An arginine stands out on one helix of the PTS EIIB type-2 domain-containing protein, a positive charge among methionines, a leucine and a phenylalanine. That helix and the glycine-rich turn leading into it form the site for our 90-residue minibinder. All structures and binding effects here are computed, not measured in a lab.

Target sequence: MLKIVTVCGAGVGSSMMMRLFTQQILDDAKIEATVDAADIGSVDPNSYDILITTSDFADTLRDSTAKIIRIDNMMDKAYLKEQVLAAIEA

Starting binder: NNREARRILREARRVAREAIREIRRAGSIDEVDRLARRVYRAFERLFRRQIRIMEDDDPEAQRILLEIAALLSEFERVQRRQLARVLAAQ

In silico complex, binder last:
């Protein structure tokens, strides 16, 4: 089972929004995965296959085992979809 | 047509205002936690409703989703302050 986490420093609302956008993309593509939302201070990035976050946090987490998707415009759903699908196929 | 999206936003504002009033009266860690979980579940439902109905390239729908996210983030900031007050009073 694919494990994905969204991490955003702009607040819990942004993290929840990103989680729900990601889940919609996976549902539409019929891909089975769990999607969590987490805070940067408490996330264990090595527990996940894919980590979706902003550039600031991506640099902090770059040594993790997870594939990292950098997204700085949270409303760019098409970009998020492209990146999520590419990360899954890699 | 964004009539439903505006109804969702009005509900989000009402939920946030009531939640902020209630959490300022919370006198224990358990009360803070119970209220926060209820509010996060309510906002998750509101996010799911908005995401289901919104069109990708609709600026008003995007602004509404971002405002719902900002309302939840504002609640979370108040929650953190109240939790700190309760812990300091022990």
């Amino acid at each position: 089972m694919l494990k994905i986490v969204t991490v955003c420093g702009a607040g819990v609302g942004s993290s929840m929004m990103m989680r729900l956008f990601t889940q919609q993309i996976l549902d539409d593509a019929k891909i089975e995965a769990t999607v969590d939302a987490a805070d940067i201070g408490s996330v264990d990035p090595n527990s996940y296959d894919i980590l979706i976050t902003t550039s600031d946090f991506a640099d902090t987490l770059r040594d993790s085992t997870a594939k990292i998707i950098r997204i700085d415009n949270m409303m760019d759903k098409a970009y998020l979809k492209e990146q999520v699908l590419a990360a899954i196929e890699a | 047509n964004n009539r439903e999206a505006r109804r969702i936003l009005r509900e989000a504002r009402r939920v946030a205002r009531e939640a902020i009033r209630e959490i300022r009266r919370a006198g224990s860690i358990d009360e803070v936690d119970r209220l926060a979980r209820r509010v996060y579940r309510a906002f998750e439902r509101l996010f799911r409703r908005q995401i289901r109905i919104m069109e990708d390239d609709d600026p008003e729908a995007q602004r509404i989703l971002l405002e719902i996210a900002a309302l939840l983030s504002e609640f979370e900031r108040v929650q953190r302050r109240q939790l700190a007050r309760v812990l300091a009073a022990q």

The binder meets the site mainly with its second and third helices. From helix 2, E44 forms a salt bridge with that arginine, target R19, while F47 and I51 cover nearby hydrophobic side chains. Helix 3 runs past target M75 and M17 to the turn around target G13. Every change is made to the binder, and each mutant is built on and compared with the current lead, initially the starting design.

## Mutant 1: positions 43, 51 and 73

Problem: Suppose we introduce F43->Y/I51->L/S73->Q. What happens to binding?

Solution: Predicted binding decreases. L51 keeps isoleucine's contacts with target L20 and F21 and adds a backbone hydrogen bond to target Q24. Y43, like F43, only grazes target M16. The longer Q73 bonds to the backbone of target A10 instead of G13, and F47 also loses target G13. Weaker contact with that glycine may be the cost, though no change is tested alone.

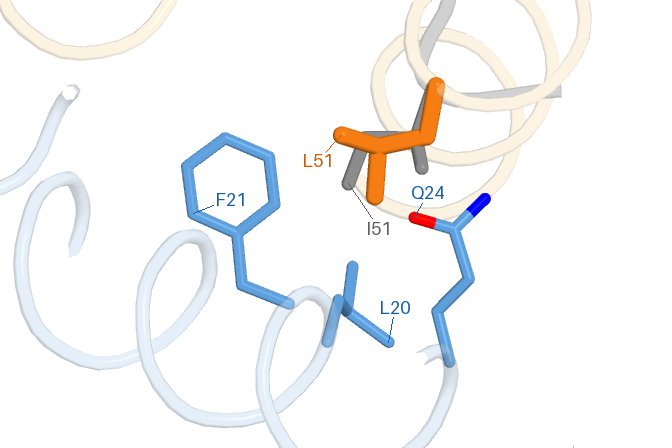
I51->L beside target L20, F21 and Q24, with the old side chain in gray, the new one in orange and target residues in blue. In every panel, a dashed line is a polar contact in that particular model; some don't hold up in repeat predictions, and the text doesn't count them.

## Mutant 2: positions 65 and 66

Problem: Does the L65->M/L66->Y mutant bind the target more tightly than the current lead?

Solution: No, modelled binding is essentially unchanged. On helix 3, M65 stays on target M17 and trades target F21 for M75. Y66 touches target M17 and M75 just as leucine does. F47 again loses target G13, so that loss alone probably doesn't explain mutant 1.

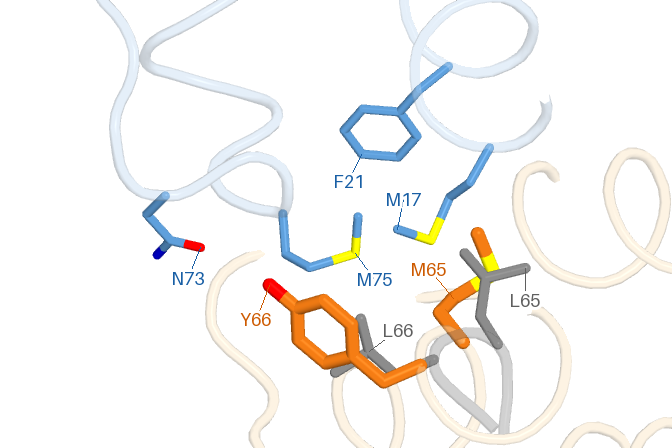
L65->M/L66->Y with target M17, F21 and M75.

## Mutant 3: positions 48 and 72

Problem: What happens to binding in the R48->F/L72->Y mutant?

Solution: It likely goes down. Replacing R48 removes a positive charge near target R19, but F48 hardly reaches target L20, which the arginine lies against. Y72 keeps target V12 and M16 but loses G13, perhaps because a ring fits the turn poorly. Target M16 also exchanges binder E44 for Y40.

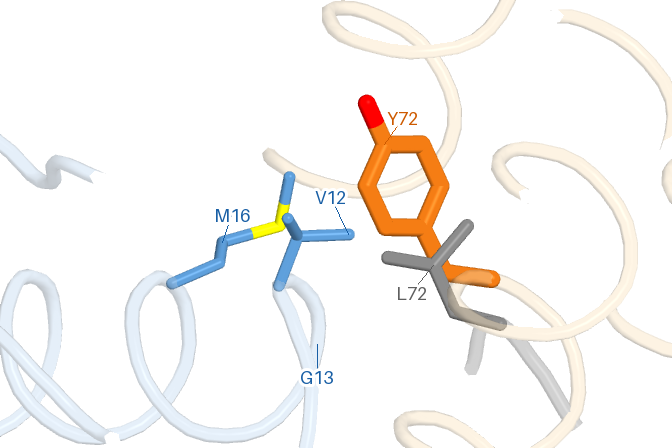
L72->Y with target V12, G13 and M16.

## Mutant 4: positions 51 and 62

Problem: Is binding lost with I51->A/Q62->V?

Solution: Yes, predicted binding declines sharply. In the current lead, I51 covers target L20 and F21, and Q62 rests on target M75. Both replacements are shorter and could leave those surfaces uncovered, but the mutant's placement is too uncertain to read new contacts from.

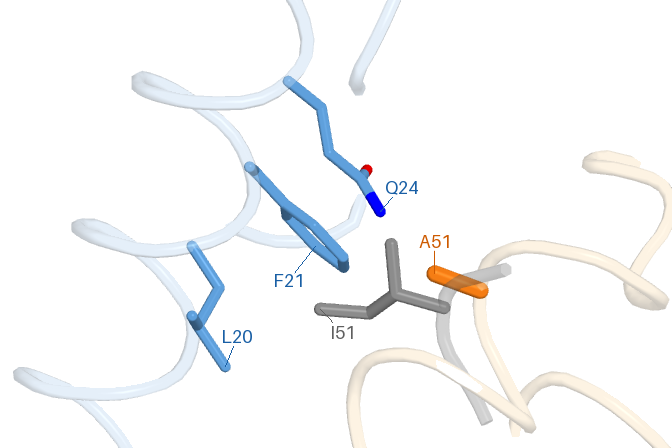
I51->A with target L20, F21 and Q24.

## Mutant 5: positions 69 and 73

Problem: True or false: A69->V/S73->D would cost the binder some of its binding.

Solution: False; it is predicted to gain binding. A69 touches only target G13, whereas V69 also reaches target S14 and M17. D73 keeps serine's hydrogen bond to the target G13 backbone, adds one to V12 and lies against G11. E76 bonds to the target V12 backbone too, although L66 loses target M17.

Backbone NH groups at the start of a helix make good partners for a carboxylate, so aspartate plausibly suits this turn while valine fills the space beside it. The two share the credit, and this mutant becomes the current lead.

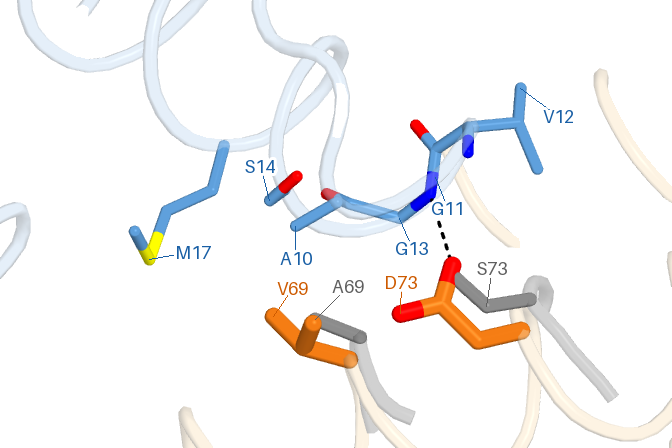
S73->D/A69->V along the target turn from A10 to S14, with M17.

## Mutant 6: positions 47, 69 and 76

Problem: Say we make F47->Y/V69->L/E76->S. What happens to binding?

Solution: Computed binding falls steeply. Y47 swaps target G13 for M17, L69 swaps target S14 for M74, and S76 loses the hydrogen bond to the target V12 backbone. Further off, E44, I51 and L65 lose target M16, L20 and F21, respectively. Extra bulk at 47 and 69 may be prying the surfaces apart.

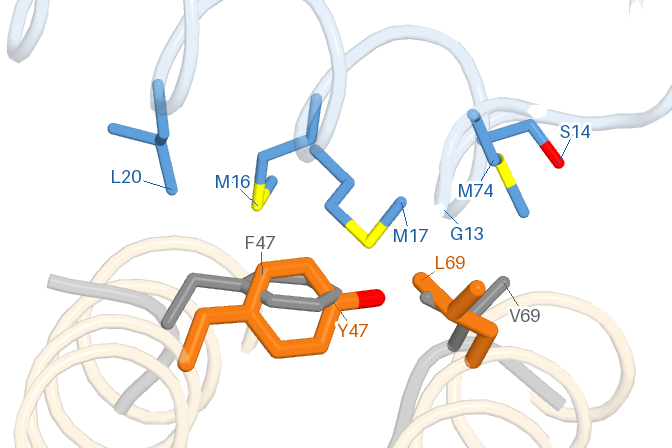
F47->Y/V69->L with target G13, S14, M16, M17, L20 and M74.

## Mutant 7: positions 18 and 49

Problem: Does E18->D/R49->H bind more tightly than the current lead?

Solution: No, predicted binding is about the same. Neither position 18 on helix 1 nor position 49 on helix 2 makes lasting contact with the target, before or after.

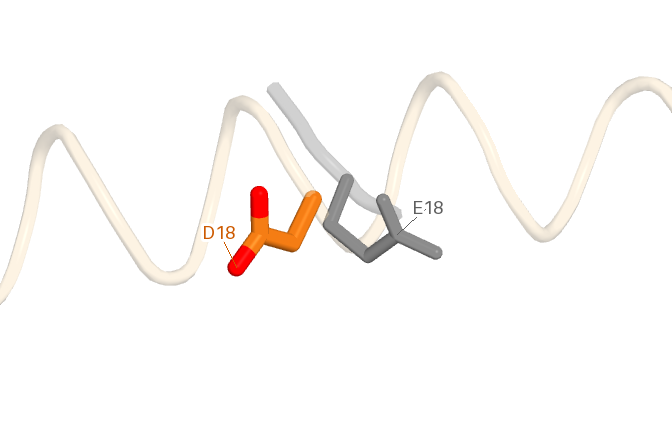
E18->D, with no target residue near enough to draw.

## Mutant 8: positions 44 and 52

Problem: What happens to binding with E44->R/R52->W?

Solution: It likely drops. R44 still touches target M16, but the salt bridge with target R19 becomes a meeting of positive charges. W52 settles against target Q24, which R52 only brushes, and R48 loses target L20. The charge reversal is the most plausible cause.

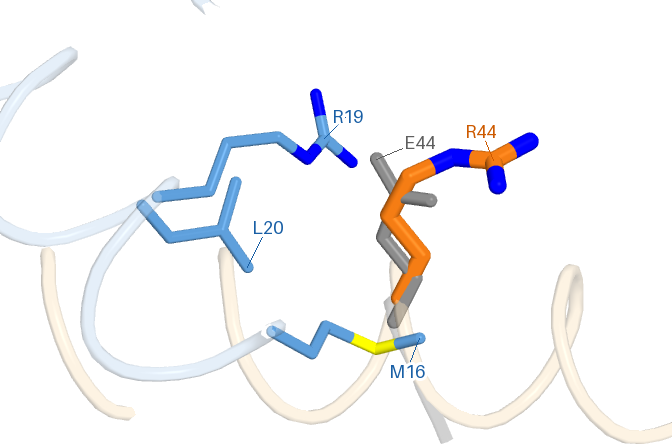
E44->R with target M16, R19 and L20.

## Mutant 9: positions 36, 41 and 46

Problem: Is binding lost with A36->R/R41->A/L46->I?

Solution: No, it's preserved in the model. These helix 2 positions have no consistent target contact in either version. E44 slips off target M16 and V69 off target S14, apparently at little cost.

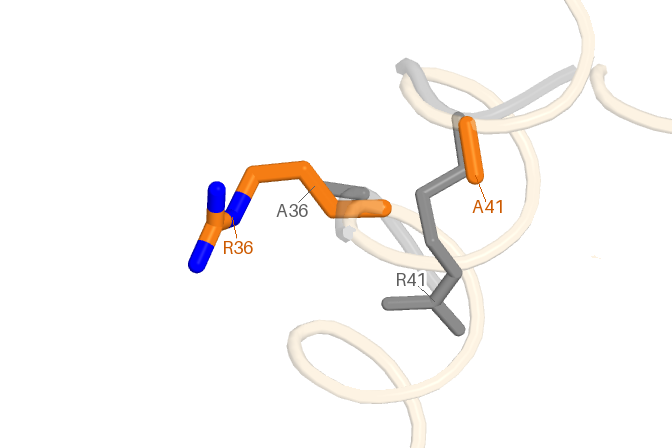
A36->R/R41->A, with no target residue within drawing range.

## Mutant 10: positions 40 and 54

Problem: True or false: Y40->Q/M54->F would cost the binder some of its binding.

Solution: True, and the predicted loss is large. Y40 rests on target V12, but Q40 moves to target M16. In the loop after helix 2, M54 skims target M75, whereas F54 makes a backbone hydrogen bond to target K77.

Helix 2 seems to shift: E44 and F47 both leave target M16, F47 gains target M17, I51 leans on target Q24, and R52 pairs with target D28. The new contacts evidently don't make up for the old arrangement.

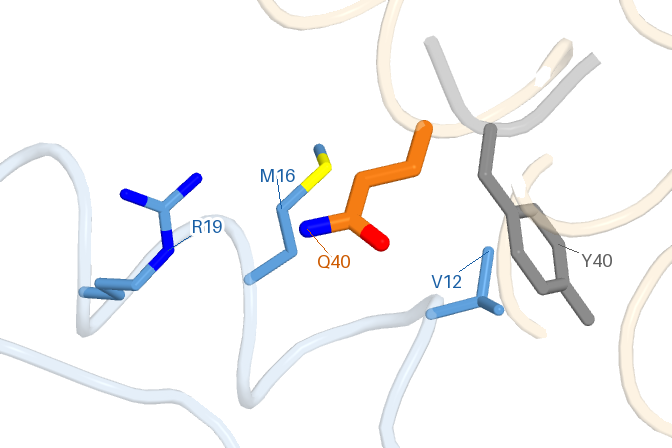
Y40->Q with target V12, M16 and R19.

## Mutant 11: positions 18, 47 and 72

Problem: Suppose we introduce E18->D/F47->M/L72->I. What happens to binding?

Solution: Predicted binding increases. M47 keeps target M16 and L20 and exchanges G13 for M17; its flexible chain may nestle among them better than a rigid ring. I72 touches the same target V12, G13 and M16 as leucine. V69 loses target S14 and D73 loses target G11, so the contacts alone don't explain the gain.

D18 stays off the interface and was part of neutral mutant 7, which points to M47, I72 or both. All three changes carry forward as the current lead.

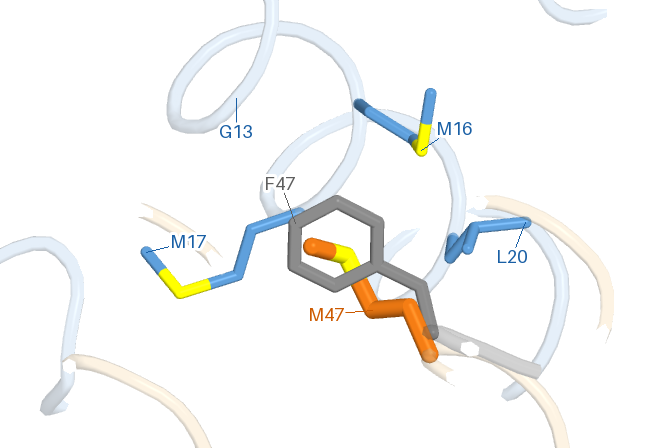
F47->M with target G13, M16, M17 and L20.

## Mutant 12: positions 44, 51 and 65

Problem: Does E44->R/I51->S/L65->F bind more tightly than the current lead?

Solution: No; modelled binding is weaker. R44 again sets a positive charge beside target R19. S51 hydrogen-bonds to target Q24 but abandons L20 and F21, and M47 loses target L20 too. F65 adds target L20 and M75 to leucine's M17 and F21, which may partly compensate.

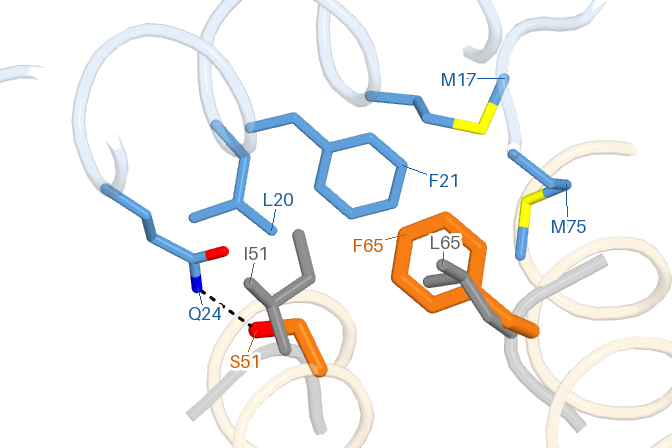
L65->F/I51->S with target M17, L20, F21, Q24 and M75.

## Mutant 13: positions 43, 69 and 73

Problem: What happens to binding in the F43->I/V69->S/D73->L mutant?

Solution: It likely goes down a long way. S69 only brushes target G13 and S14, where valine sits firmly on G13 and M17. L73 has no side-chain group to bond with the target G13 backbone and just skims A10. I43 loses a faint contact with target M16. The loosened hold on the turn probably matters most.

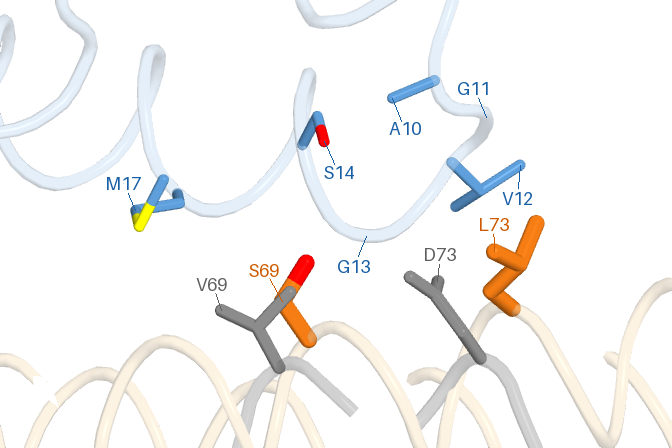
V69->S/D73->L along target A10 to S14, with M17.

## Mutant 14: positions 66, 73 and 76

Problem: Is binding lost with L66->I/D73->E/E76->Y?

Solution: No, predicted binding holds level. I66 stays on target M75. E73 keeps the carboxylate, touching target G11 and bonding to the backbone of V12, G13 and S14. Y76 still touches target V12 but loses its hydrogen bond. Y40 and F43 gain target M16, and Y40 bonds to target R19, yet the added contacts bring no net improvement.

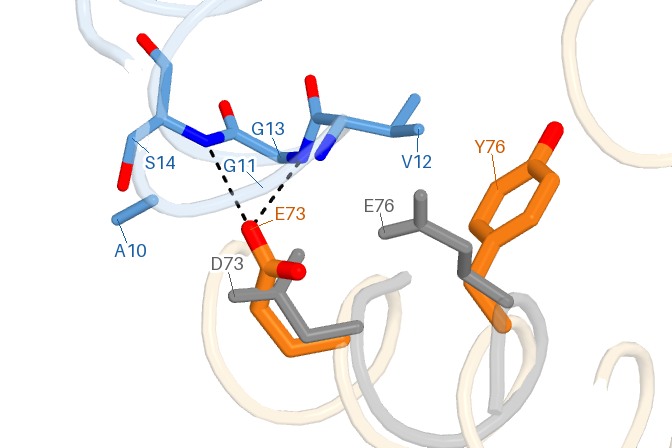
D73->E/E76->Y along target A10 to S14.

## Mutant 15: positions 40, 73 and 76

Problem: True or false: Y40->L/D73->E/E76->D would cost the binder some of its binding.

Solution: False; computed binding is retained. L40 rests on target V12 as tyrosine does. E73 again bonds along the target backbone from V12 to S14, and D76 touches target V12 without glutamate's hydrogen bond. Either acid seems to serve at 73, and the bond from 76 looks dispensable when E73 is present.

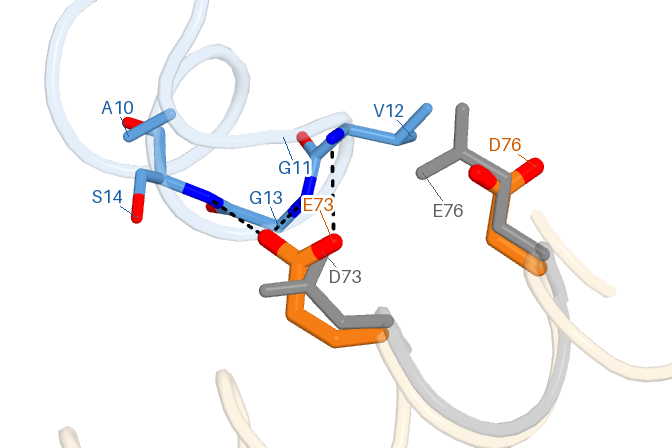
D73->E/E76->D beside target A10 to S14.

## Mutant 16: positions 44, 48 and 76

Problem: Say we make E44->K/R48->Y/E76->L. What happens to binding?

Solution: Predicted binding decreases. K44 faces target R19 with a like charge and loses target M16 and L20. Y48 stays on target L20, and L76 touches target V12 without a hydrogen bond. Y40 gains target M16, but I72 comes away from target V12, G13 and M16. Both the broken salt bridge and that separation probably contribute.

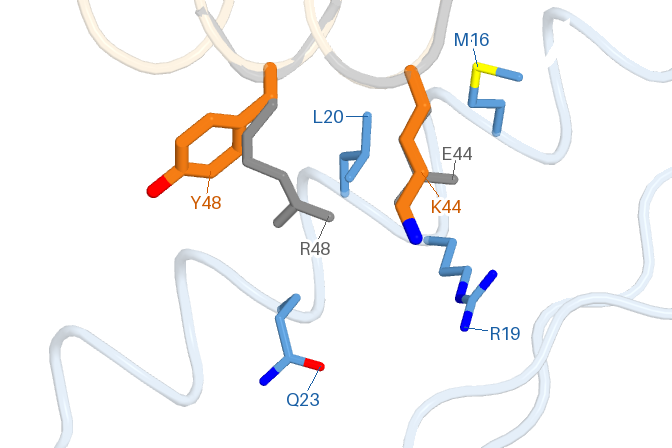
E44->K/R48->Y with target M16, R19, L20 and Q23.

## Mutant 17: positions 51, 65 and 72

Problem: Does I51->V/L65->K/I72->L bind more tightly than the current lead?

Solution: No; modelled binding is far weaker. The shorter V51 touches target F21 and Q24 but loses L20, as does M47. The charged K65 leaves target M17 and F21 for M75. L72 restores the starting residue and keeps the same partners. M47 and V69 pick up contacts around the turn, but poorer cover of the hydrophobic patch likely outweighs them.

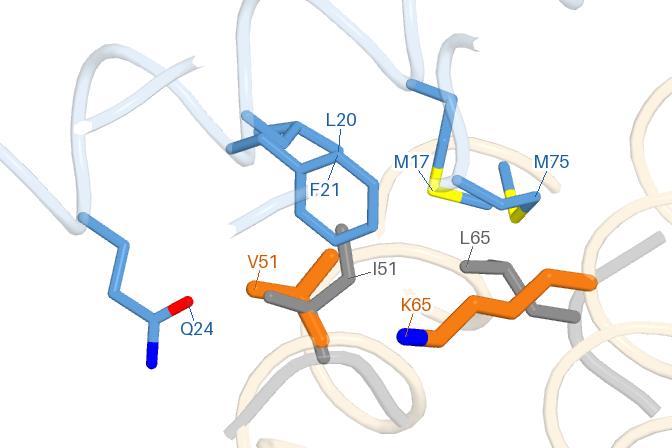
I51->V/L65->K with target M17, L20, F21, Q24 and M75.

## Mutant 18: positions 44, 51 and 72

Problem: What happens to binding with E44->Q/I51->M/I72->D?

Solution: It likely drops sharply. Q44 reduces the salt bridge with target R19 to a hydrogen bond and loses target L20. M51 keeps target L20 and F21 but not the backbone bond to Q24. D72 retains only target G13, giving up V12 and M16, greasy neighbours that are a poor match for a charge. Y40 gains target M16 and L66 gains target M17, evidently without making up the difference.

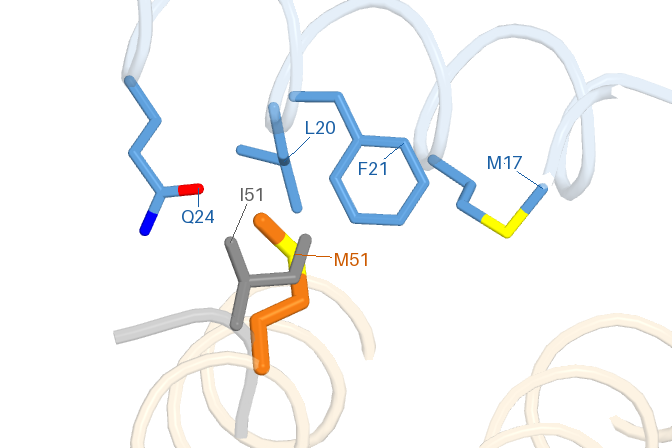
I51->M with target M17, L20, F21 and Q24.

## What this target wants

The best design is mutant 11, carrying E18->D/F47->M/A69->V/L72->I/S73->D. It is predicted to bind far better than the start, with a confidently modelled interface.

Final binder: NNREARRILREARRVARDAIREIRRAGSIDEVDRLARRVYRAFERLMRRQIRIMEDDDPEAQRILLEIVALIDEFERVQRRQLARVLAAQ

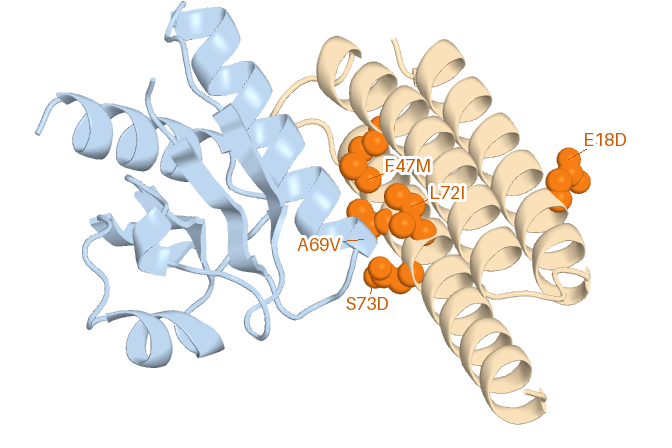
The final complex, with the target in pale blue, the binder in pale orange and side chains that differ from the start as orange spheres.

Because changes come in groups, the preferences at single positions are inferences. Along the target helix, the predictions favor hydrophobic cover: methionine at binder position 47 on target M16, M17 and L20, isoleucine at 51 on target L20 and F21, and leucine or methionine at 65 on target M17. Every mutant replacing I51 fares worse. Beside target R19 they favor glutamate at 44, while swapping the neighbouring R48 for an aromatic shows no benefit.

At the target's glycine-rich turn, they favor valine at 69, isoleucine at 72 and an acid at 73 to accept hydrogen bonds from the backbone. Positions 40 and 66 accept other hydrophobic residues, and 76 tolerates tyrosine or aspartate alongside E73.

The predictions argue against a positive charge at 44, charges at 65 or 72, a small residue at 51, leucine or serine at 69, and losing the acid at 73.